The binder covers a patch of β-strands and neighboring loops on ketohydroxyglutarate aldolase from Actinomycetes. This surface offers nonpolar side chains, exposed backbone groups and several charged residues. The binder is a nanobody, whose framework carries three variable loops, CDR1, CDR2 and CDR3.

Target sequence: MDQNIMVTVEDAHQERIKAVADQLRAAGMRVRQVLPTIGVITGTVPESHRDAIDNVGGVARVEEQEAPRVPPPDAEIQ

Starting nanobody: QLQLVESGGGLVQAGGSMRLSCAASGTTGRLIFGWHRQAPGKQRELVARIDGDYTFYDDSVKGRFTISRDNTKNTVYLQMNSLKVEDTAVYYCAALRVSHDPSIPYKIYWGQGTQVTVSS

Computed backbone of the complex, before any changes:
């Protein structure tokens, strides 16, 4: 199962963010955006590779984004 | 849609303190906040960022500036202590609106800026 993740980088300078993004891709992350303005890299990663993301140099924090909203279970069925 | 309004800037003497506020309105999603500053003739630079309990500070402000957030008011603050003349700049609030739809790219929103002037 792929997880939407947001990675906060330690050093928000553009060249450092680009290097971290390359390392995240090598660790199995499918990078969608690199946002140097706020020091964030976003994308998806398979659960099997999630731990590898934490070990990438220059990563300060990894968090899972909220999954796309799904409709609540149909209350009429309860 | 998302609007950011900064306040709290002004004139302060070196060594003094000042607190900036940024109120966010129109949000229905998760936001990550940052403060940027732009001194005359310089590029805008990230000063501090807050994402839940995690913070980042530029080296030039570590130990002097504190970013915080009040989720009940949807407001982010920058407490600036031990101010120096080189802290003089227009300070901008920025927010990343976290998108739940992977086909929609993440978007950065900016406030209009508030002037901070530190006199010696």
């Amino acid at each position: 199962m792929d997880q939407n993740i947001m990675v906060t980088v330690e050093d928000a300078h553009q060249e450092r963010i680009k290097a971290v993004a390359d390392q995240l891709r090598a660790a199995g992350m499918r990078v969608r955006q690199v946002l140097p303005t706020i020091g964030v890299i976003t994308g998806t990663v398979p659960e099997s590779h999630r731990d590898a993301i934490d070990n990438v140099g220059g990563v300060a924090r990894v968090e899972e984004q909220e999954a796309p909203r799904v409709p609540p279970p149909d209350a009429e069925i309860q | 849609q998302l609007q950011l309004v900064e306040s709290g800037g002004g004139l302060v003497q070196a060594g003094g303190s000042m607190r900036l506020s940024c109120a966010a309105s129109g949000t229905t999603g998760r936001l990550i906040f940052g403060w940027h500053r732009q001194a005359p003739g310089k590029q805008r630079e990230l000063v501090a960022r807050i994402d839940g309990d995690y913070t980042f500070y530029d080296d030039s402000v570590k130990g002097r500036f504190t970013i915080s957030r009040d989720n009940t008011k949807n407001t982010v603050y920058l407490q600036m202590n031990s101010l120096k003349v080189e802290d003089t700049a227009v300070y901008y609030c920025a927010a990343l609106r976290v998108s739940h739809d992977p086909s929609i790219p993440y978007k950065i929103y900016w406030g209009q800026g508030t002037q901070v002037t530190v006199s010696s």

The structures and binding effects described here may be plausible, but all are computed, not measured. Residues are numbered sequentially along each chain, without an antibody numbering scheme. Each mutant is made from and compared with the reference, the best design so far.

## A94G

The binder's Ala94, at the base of CDR3, only grazes target Ile38. Does removing its methyl group with A94G matter?

Result: The calculation is indifferent, and the starting design remains the reference. Glycine grazes Ile38 too, so the methyl probably adds little.

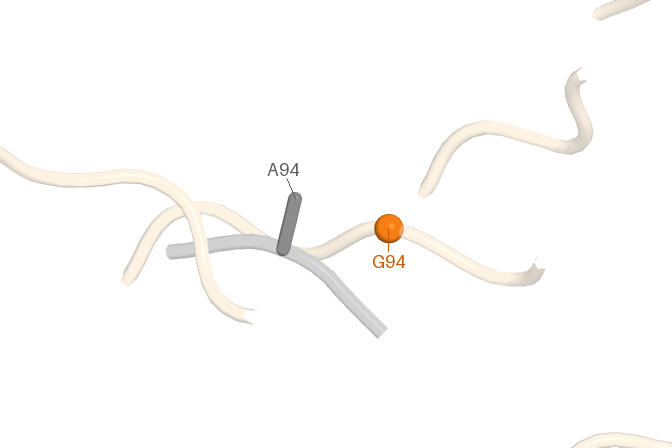
A94G, with no target residue near enough to draw; close-ups show the old side chain in gray, the new in orange and target residues in blue. Throughout, dashed lines are the polar contacts of just the one model drawn; some don't hold up in repeat predictions, and the text doesn't count them.

## R30E

Arg30 in CDR1 forms a salt bridge with target Glu63 but lies near the positive target Arg61. What happens when R30E reverses its charge?

Result: The calculation disfavors the reversal. The mutant has no reliable placement on the target, but glutamate would plausibly turn attraction to Glu63 into repulsion.

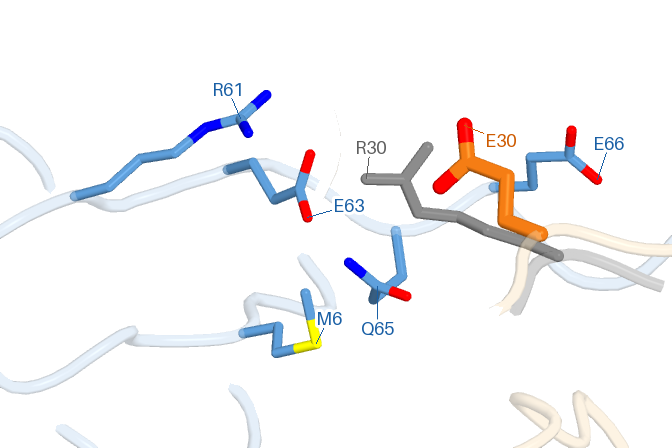
R30E laid onto the reference pose, with target Met6, Arg61 and Glu63.

## D51S/G52R/Y106D

In CDR2, Asp51 pairs with target Arg61 while sitting near the like-charged Glu63, and Gly52 has no lasting contact. Tyr106 in CDR3 rests against target Gln33, Leu35 and Thr42, with a backbone hydrogen bond to Gln33. How does D51S/G52R/Y106D fare?

Result: This combination is disfavored, and its pose is uncertain. Losing a salt bridge and putting charge beside Leu35 could both hurt, though their effects cannot be separated.

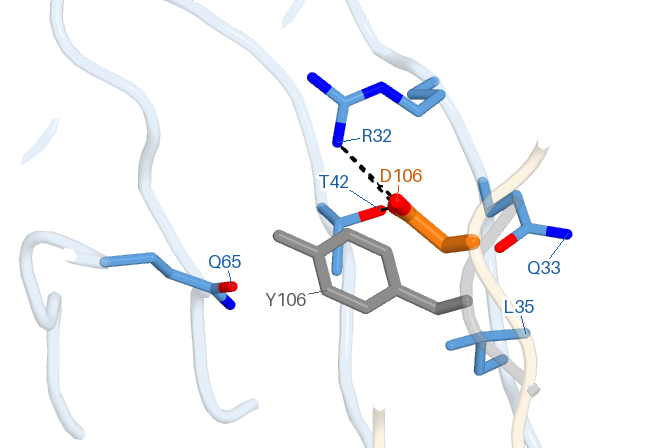
Y106D with target Gln33, Leu35 and Thr42.

## L96H

Leu96 in CDR3 nestles against target Leu35 and Ile38. Can the histidine of L96H take its place?

Result: Histidine is disfavored by the calculation. No dependable pose emerges, but a polar ring is probably a poor partner for these aliphatic side chains.

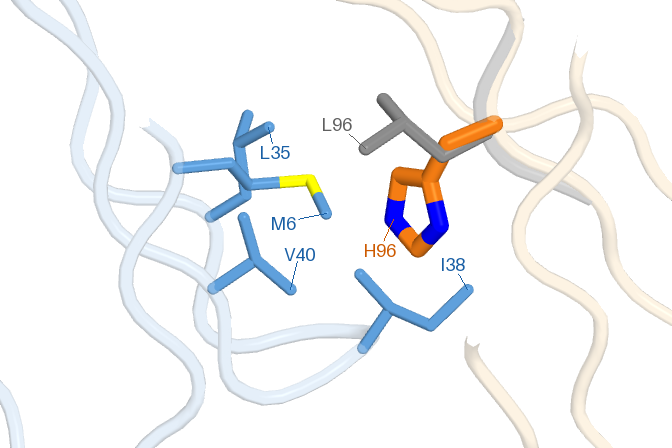
L96H laid onto the reference pose, with target Met6, Leu35, Ile38 and Val40.

## R30Y

R30Y puts a neutral aromatic ring where the binder's Arg30 meets target Glu63 and Arg61. Is removing both attraction and repulsion a useful trade?

Result: The trade is disfavored. The mutant cannot be placed with confidence, so it is only an inference that the salt bridge outweighs the nearby like charge.

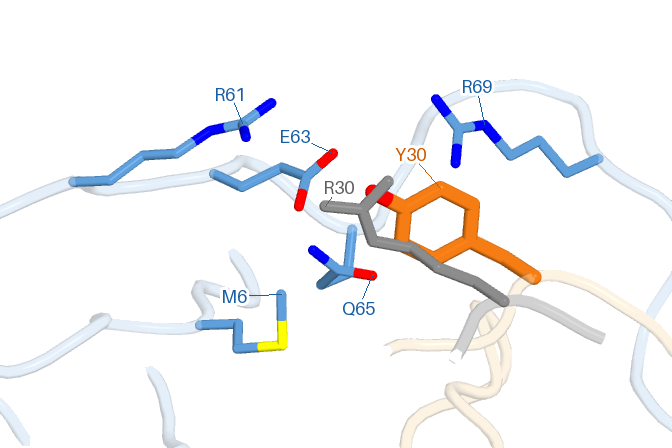
R30Y with target Met6, Arg61 and Glu63.

## Y106Q

The binder's Tyr106 lies across target Gln33, Leu35 and Thr42. What follows when Y106Q substitutes a flexible amide?

Result: The calculation disfavors glutamine and leaves the pose unresolved. The smaller, polar side chain probably cannot replace the ring's broad packing surface.

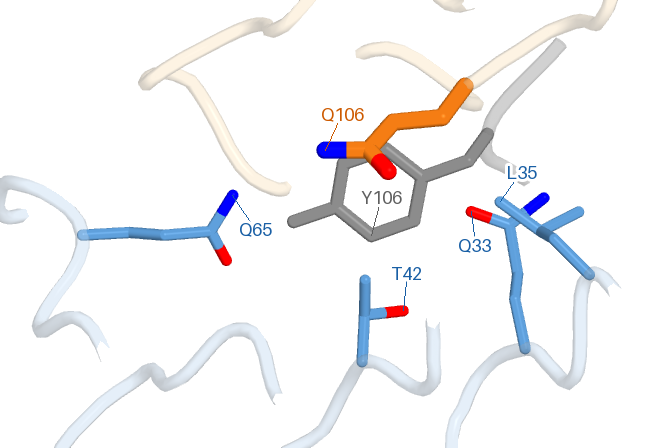
Y106Q with target Gln33, Leu35, Thr42 and Gln65.

## F56H

Phe56 in CDR2 leans on Glu10 and Ala12 in a target loop. How does this site respond to the smaller, polar ring of F56H?

Result: F56H is favored by the calculation and enters the reference. His56 still touches Glu10 and hydrogen-bonds to its backbone, which phenylalanine's ring cannot do. Elsewhere on the binder, Arg49 also bonds to that backbone and Tyr54 reaches target Thr8, while Ile108 loses target Ile38. The added hydrogen bonds may explain the preference.

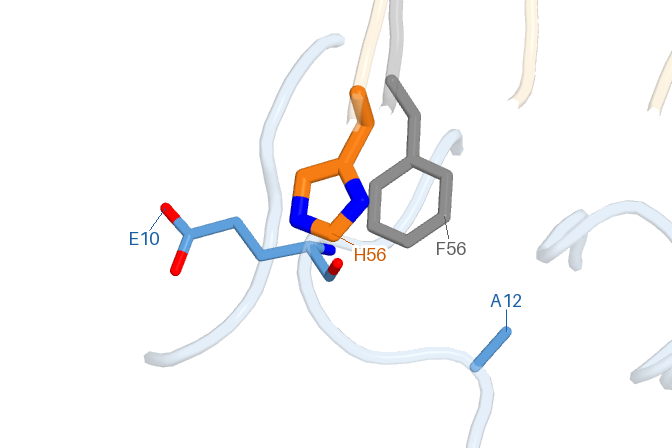
F56H with target Glu10 and Ala12.

## R30H

The binder's Arg30 still pairs with target Glu63 beside Arg61. Does histidine suit this site in R30H?

Result: The calculation strongly disfavors it, yielding no trustworthy pose. Histidine is short and mostly neutral, so like glutamate and tyrosine it probably fails to supply a positive partner for Glu63.

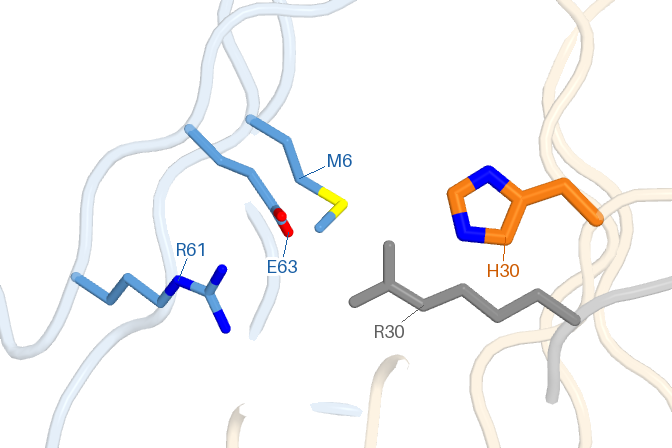
R30H with target Met6, Arg61 and Glu63.

## I32V/H100S/I108V

Ile32 in CDR1 contacts target Met6 and Ile38. In CDR3, His100 brushes target Ala67 and Pro68, and Ile108 touches target Thr37. What does shrinking all three with I32V/H100S/I108V do?

Result: This mutant is strongly disfavored, and its placement is uncertain. Shorter side chains may leave gaps in the packing, but no single mutation can be blamed.

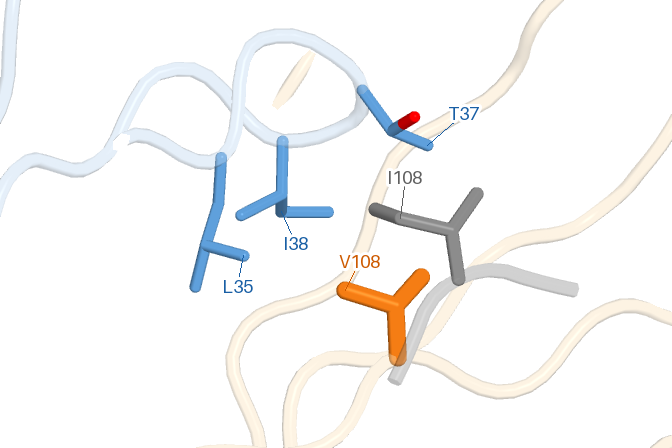
I108V with target Leu35, Thr37 and Ile38.

## K107E

Lys107 in CDR3 makes no consistent contact with the target. Does reversing its charge with K107E make a difference?

Result: The calculation favors K107E, which is carried forward. Glu107 has no lasting target contact either. Binder Leu46 gains packing against target Ile38, while binder Arg49 loses it. Also lost are the packing of His56 against target Glu10 and a backbone hydrogen bond from Ser99 to target Gln65. These shifts do not explain the outcome.

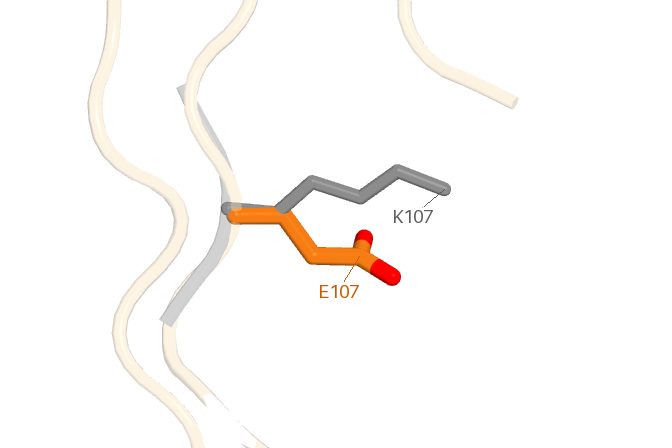
K107E, with no target residue close enough to show.

## Y106I

The binder's Tyr106 now contacts target Met6, Leu35 and Thr42, hydrogen-bonds to Gln65 and keeps its backbone bond to Gln33. Is the nonpolar side chain of Y106I enough here?

Result: Isoleucine is strongly disfavored, with no reliable pose. It lacks the hydroxyl, and its branching near the backbone may fit poorly where a flat ring lay.

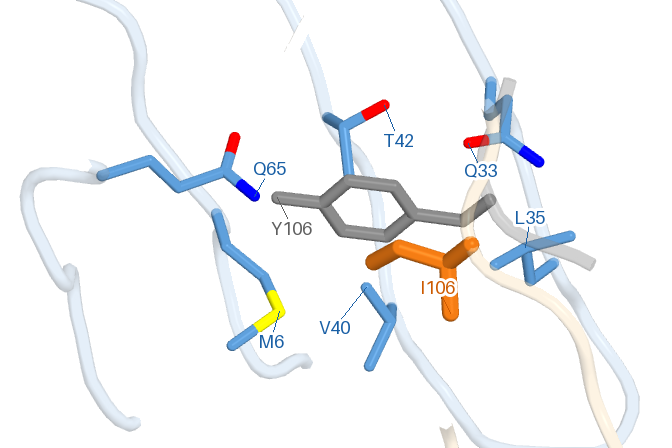
Y106I with target Met6, Gln33, Leu35, Thr42 and Gln65.

## Y54Q/D101Y/P102W

Tyr54 in CDR2 touches target Thr8 and Arg61. In CDR3, Asp101 has no regular partner, while Pro102 touches target Asn4 and makes a backbone hydrogen bond to Arg32. How does Y54Q/D101Y/P102W compare?

Result: The calculation disfavors the set. Tyr101 reaches target Arg69, Val70 and Pro71, and Trp102 rests on Arg32 and retains the backbone bond. However, Trp102 gives up Asn4, and Gln54 keeps only Arg61. The new packing may not repay those losses or the loss of proline's rigidity.

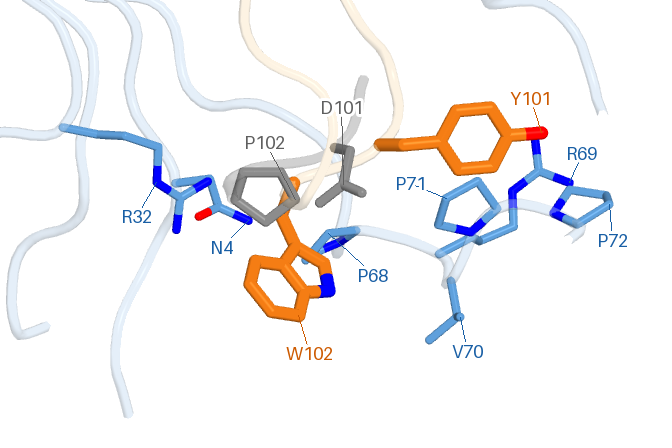
D101Y/P102W with target Asn4, Arg32, Arg69, Val70 and Pro71.

## R97L

Arg97 in CDR3 has no persistent partner on the target. What comes of making it nonpolar with R97L?

Result: Leucine is favored by the calculation and joins the reference, although it finds no steady partner either. Binder Pro102 gains contact with target Gln65, and binder Tyr106 loses target Leu35. An indirect effect on loop shape or charge is possible, but the contacts leave the cause open.

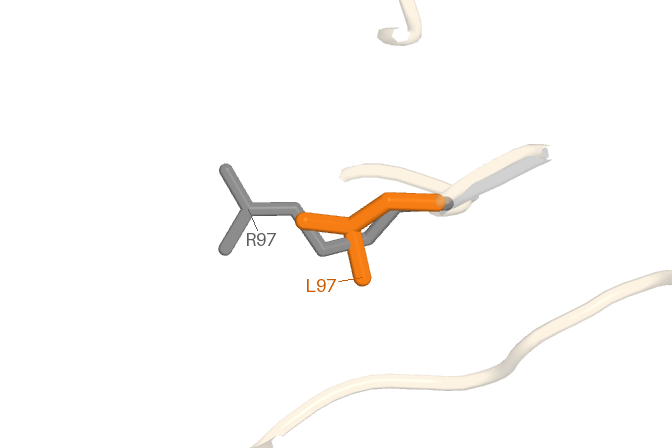
R97L, with no target residue within drawing range.

## D51Q/H56N/S99P

The binder's Asp51 now sits near target Glu63 without its earlier salt bridge. His56 bonds to the backbone of target Glu10, and Ser99 in CDR3 has no stable contact. What is the effect of D51Q/H56N/S99P?

Result: The calculation favors this mutant, and all three mutations are kept. Gln51 hydrogen-bonds to target Thr8 and Glu63, packs against Thr8 and makes a backbone bond to Arg61. Asn56 preserves the Glu10 bond, while Pro99 remains without a partner.

Binder Arg30 is no longer close to target Arg61, though Tyr54 also loses Arg61 and Tyr106 its bond to target Gln65. Replacing repulsion at Glu63 with a hydrogen bond plausibly helps, but no mutation is tested alone.

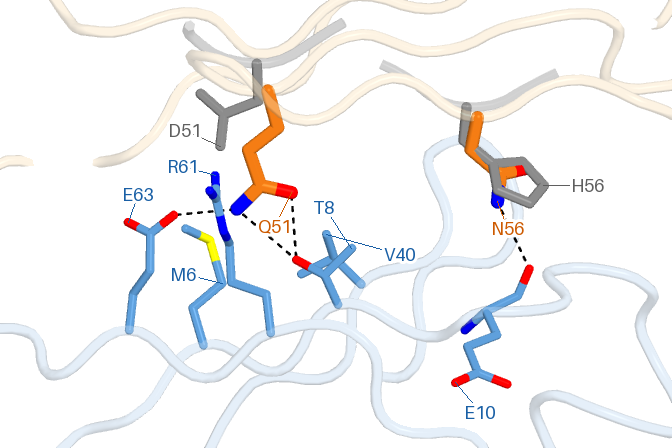
D51Q/H56N with target Thr8, Glu10, Arg61 and Glu63.

## R49H

Arg49 in CDR2 hydrogen-bonds to the backbone of target Val9, Glu10, Ile38 and Gly39. Can histidine fill that role in R49H?

Result: R49H is strongly disfavored by the calculation. His49 touches Ile38 and bonds only to that residue's backbone. Arginine's reach and multiple hydrogen-bond donors seem necessary to span both stretches of target chain.

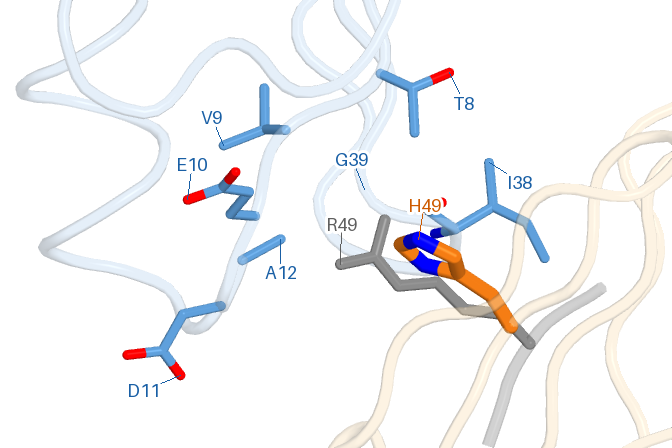
R49H with target Val9, Glu10, Ile38 and Gly39.

## F33S/Q51Y/P105Y

Phe33 in CDR1 skims target Ile38, and Pro105 in CDR3 lightly meets target Arg32 and Gln33. The binder's Gln51 engages target Thr8, Arg61 and Glu63. Where does F33S/Q51Y/P105Y rank?

Result: It is disfavored relative to the reference. Ser33 still skims Ile38, and Tyr105 settles against Arg32 and Gln33. Tyr51 keeps the bonds to Arg61 and Glu63 and packs against target Met6 and Arg61, but loses Thr8. Binder Arg49 also loses its bond to target Gly39. Those losses, or an effect of F33S on the nanobody's fold, could outweigh the added packing.

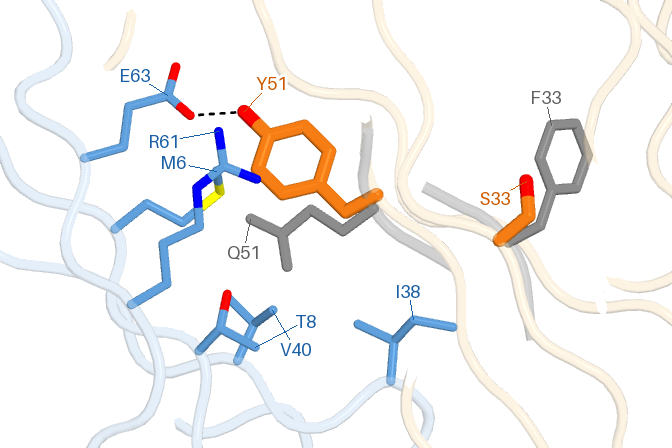
F33S/Q51Y with target Met6, Thr8, Ile38, Arg61 and Glu63.

## Y106L

In this reference, binder Tyr106 contacts target Met6 and Thr42 and holds its backbone bond to Gln33. How does leucine do in Y106L?

Result: The calculation disfavors it. Leu106 keeps the backbone bond and Thr42 but exchanges Met6 for target Leu35. Binder Val98 picks up Met6, while Gln51 and Asp101 lose packing against target Thr8 and Pro68, respectively. As with the other replacements here, tyrosine's broad ring appears hard to match.

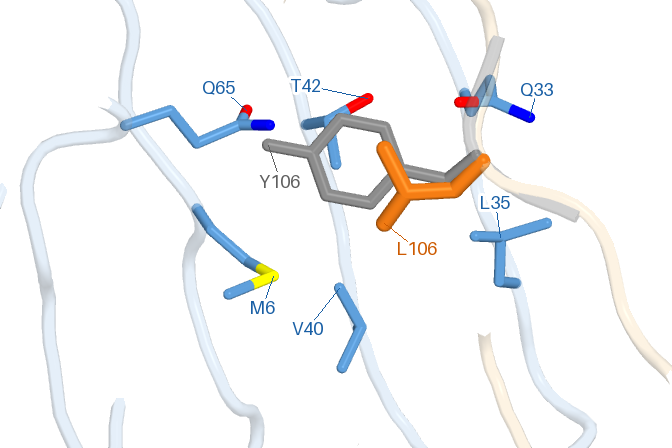
Y106L with target Met6, Gln33, Leu35 and Thr42.

## Q51N

The binder's Gln51 hydrogen-bonds to target Thr8 and Glu63, with a backbone bond to Arg61. Does shortening it by one carbon with Q51N matter?

Result: The calculation rates the two about equally, so glutamine stays. Asn51 loses Thr8 but keeps the other bonds, suggesting that a neutral amide beside Glu63 matters more than reaching Thr8.

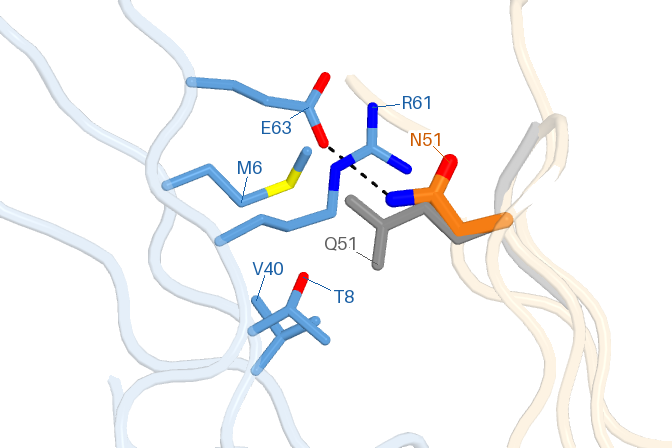
Q51N with target Thr8, Arg61 and Glu63.

## What this target wants

The best design is the mutant made with D51Q/H56N/S99P. It differs from the start by D51Q/F56N/R97L/S99P/K107E and is strongly favored over it by the calculation, with a confidently predicted interface.

Final sequence: QLQLVESGGGLVQAGGSMRLSCAASGTTGRLIFGWHRQAPGKQRELVARIQGDYTNYDDSVKGRFTISRDNTKNTVYLQMNSLKVEDTAVYYCAALLVPHDPSIPYEIYWGQGTQVTVSS

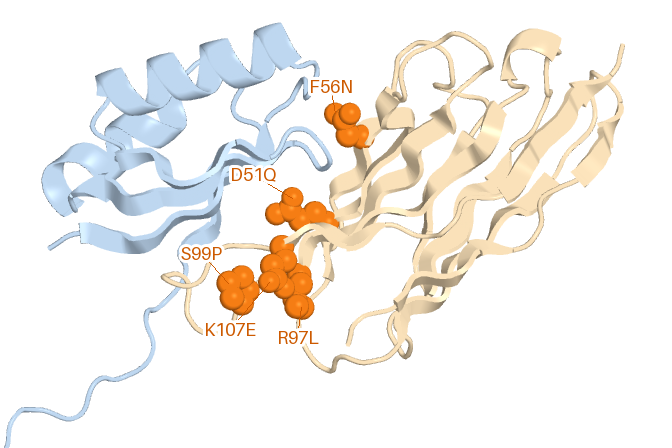
The whole final complex, with the target pale blue, the binder pale orange and side chains that differ from the start as orange spheres.

The predictions favor nonpolar cover for target Met6, Leu35, Ile38 and Val40, supplied by binder Ile32, Leu96 and the ring of Tyr106. Beside them, binder His36, Ile108 and Trp110 surround target Thr37, and CDR3 makes backbone hydrogen bonds to target Arg32 and Gln33, although these contributions are not tested separately.

On the polar side, the predictions favor binder Arg30 for its salt bridge to target Glu63 and Arg49 for its reach across the target backbone. Binder position 51 suits a neutral amide of either length, and position 56 a side chain that can hydrogen-bond to the backbone of target Glu10. Leu97 and Glu107 in CDR3 are also preferred to the original positive residues, for reasons the contacts do not reveal.

For predicted binding, avoid replacing the binder's Arg30 or Arg49, making Leu96 polar, or exchanging Tyr106 for a smaller polar or aliphatic residue. Be wary as well of trimming several interface side chains at once, or of adding bulky rings at the expense of existing contacts.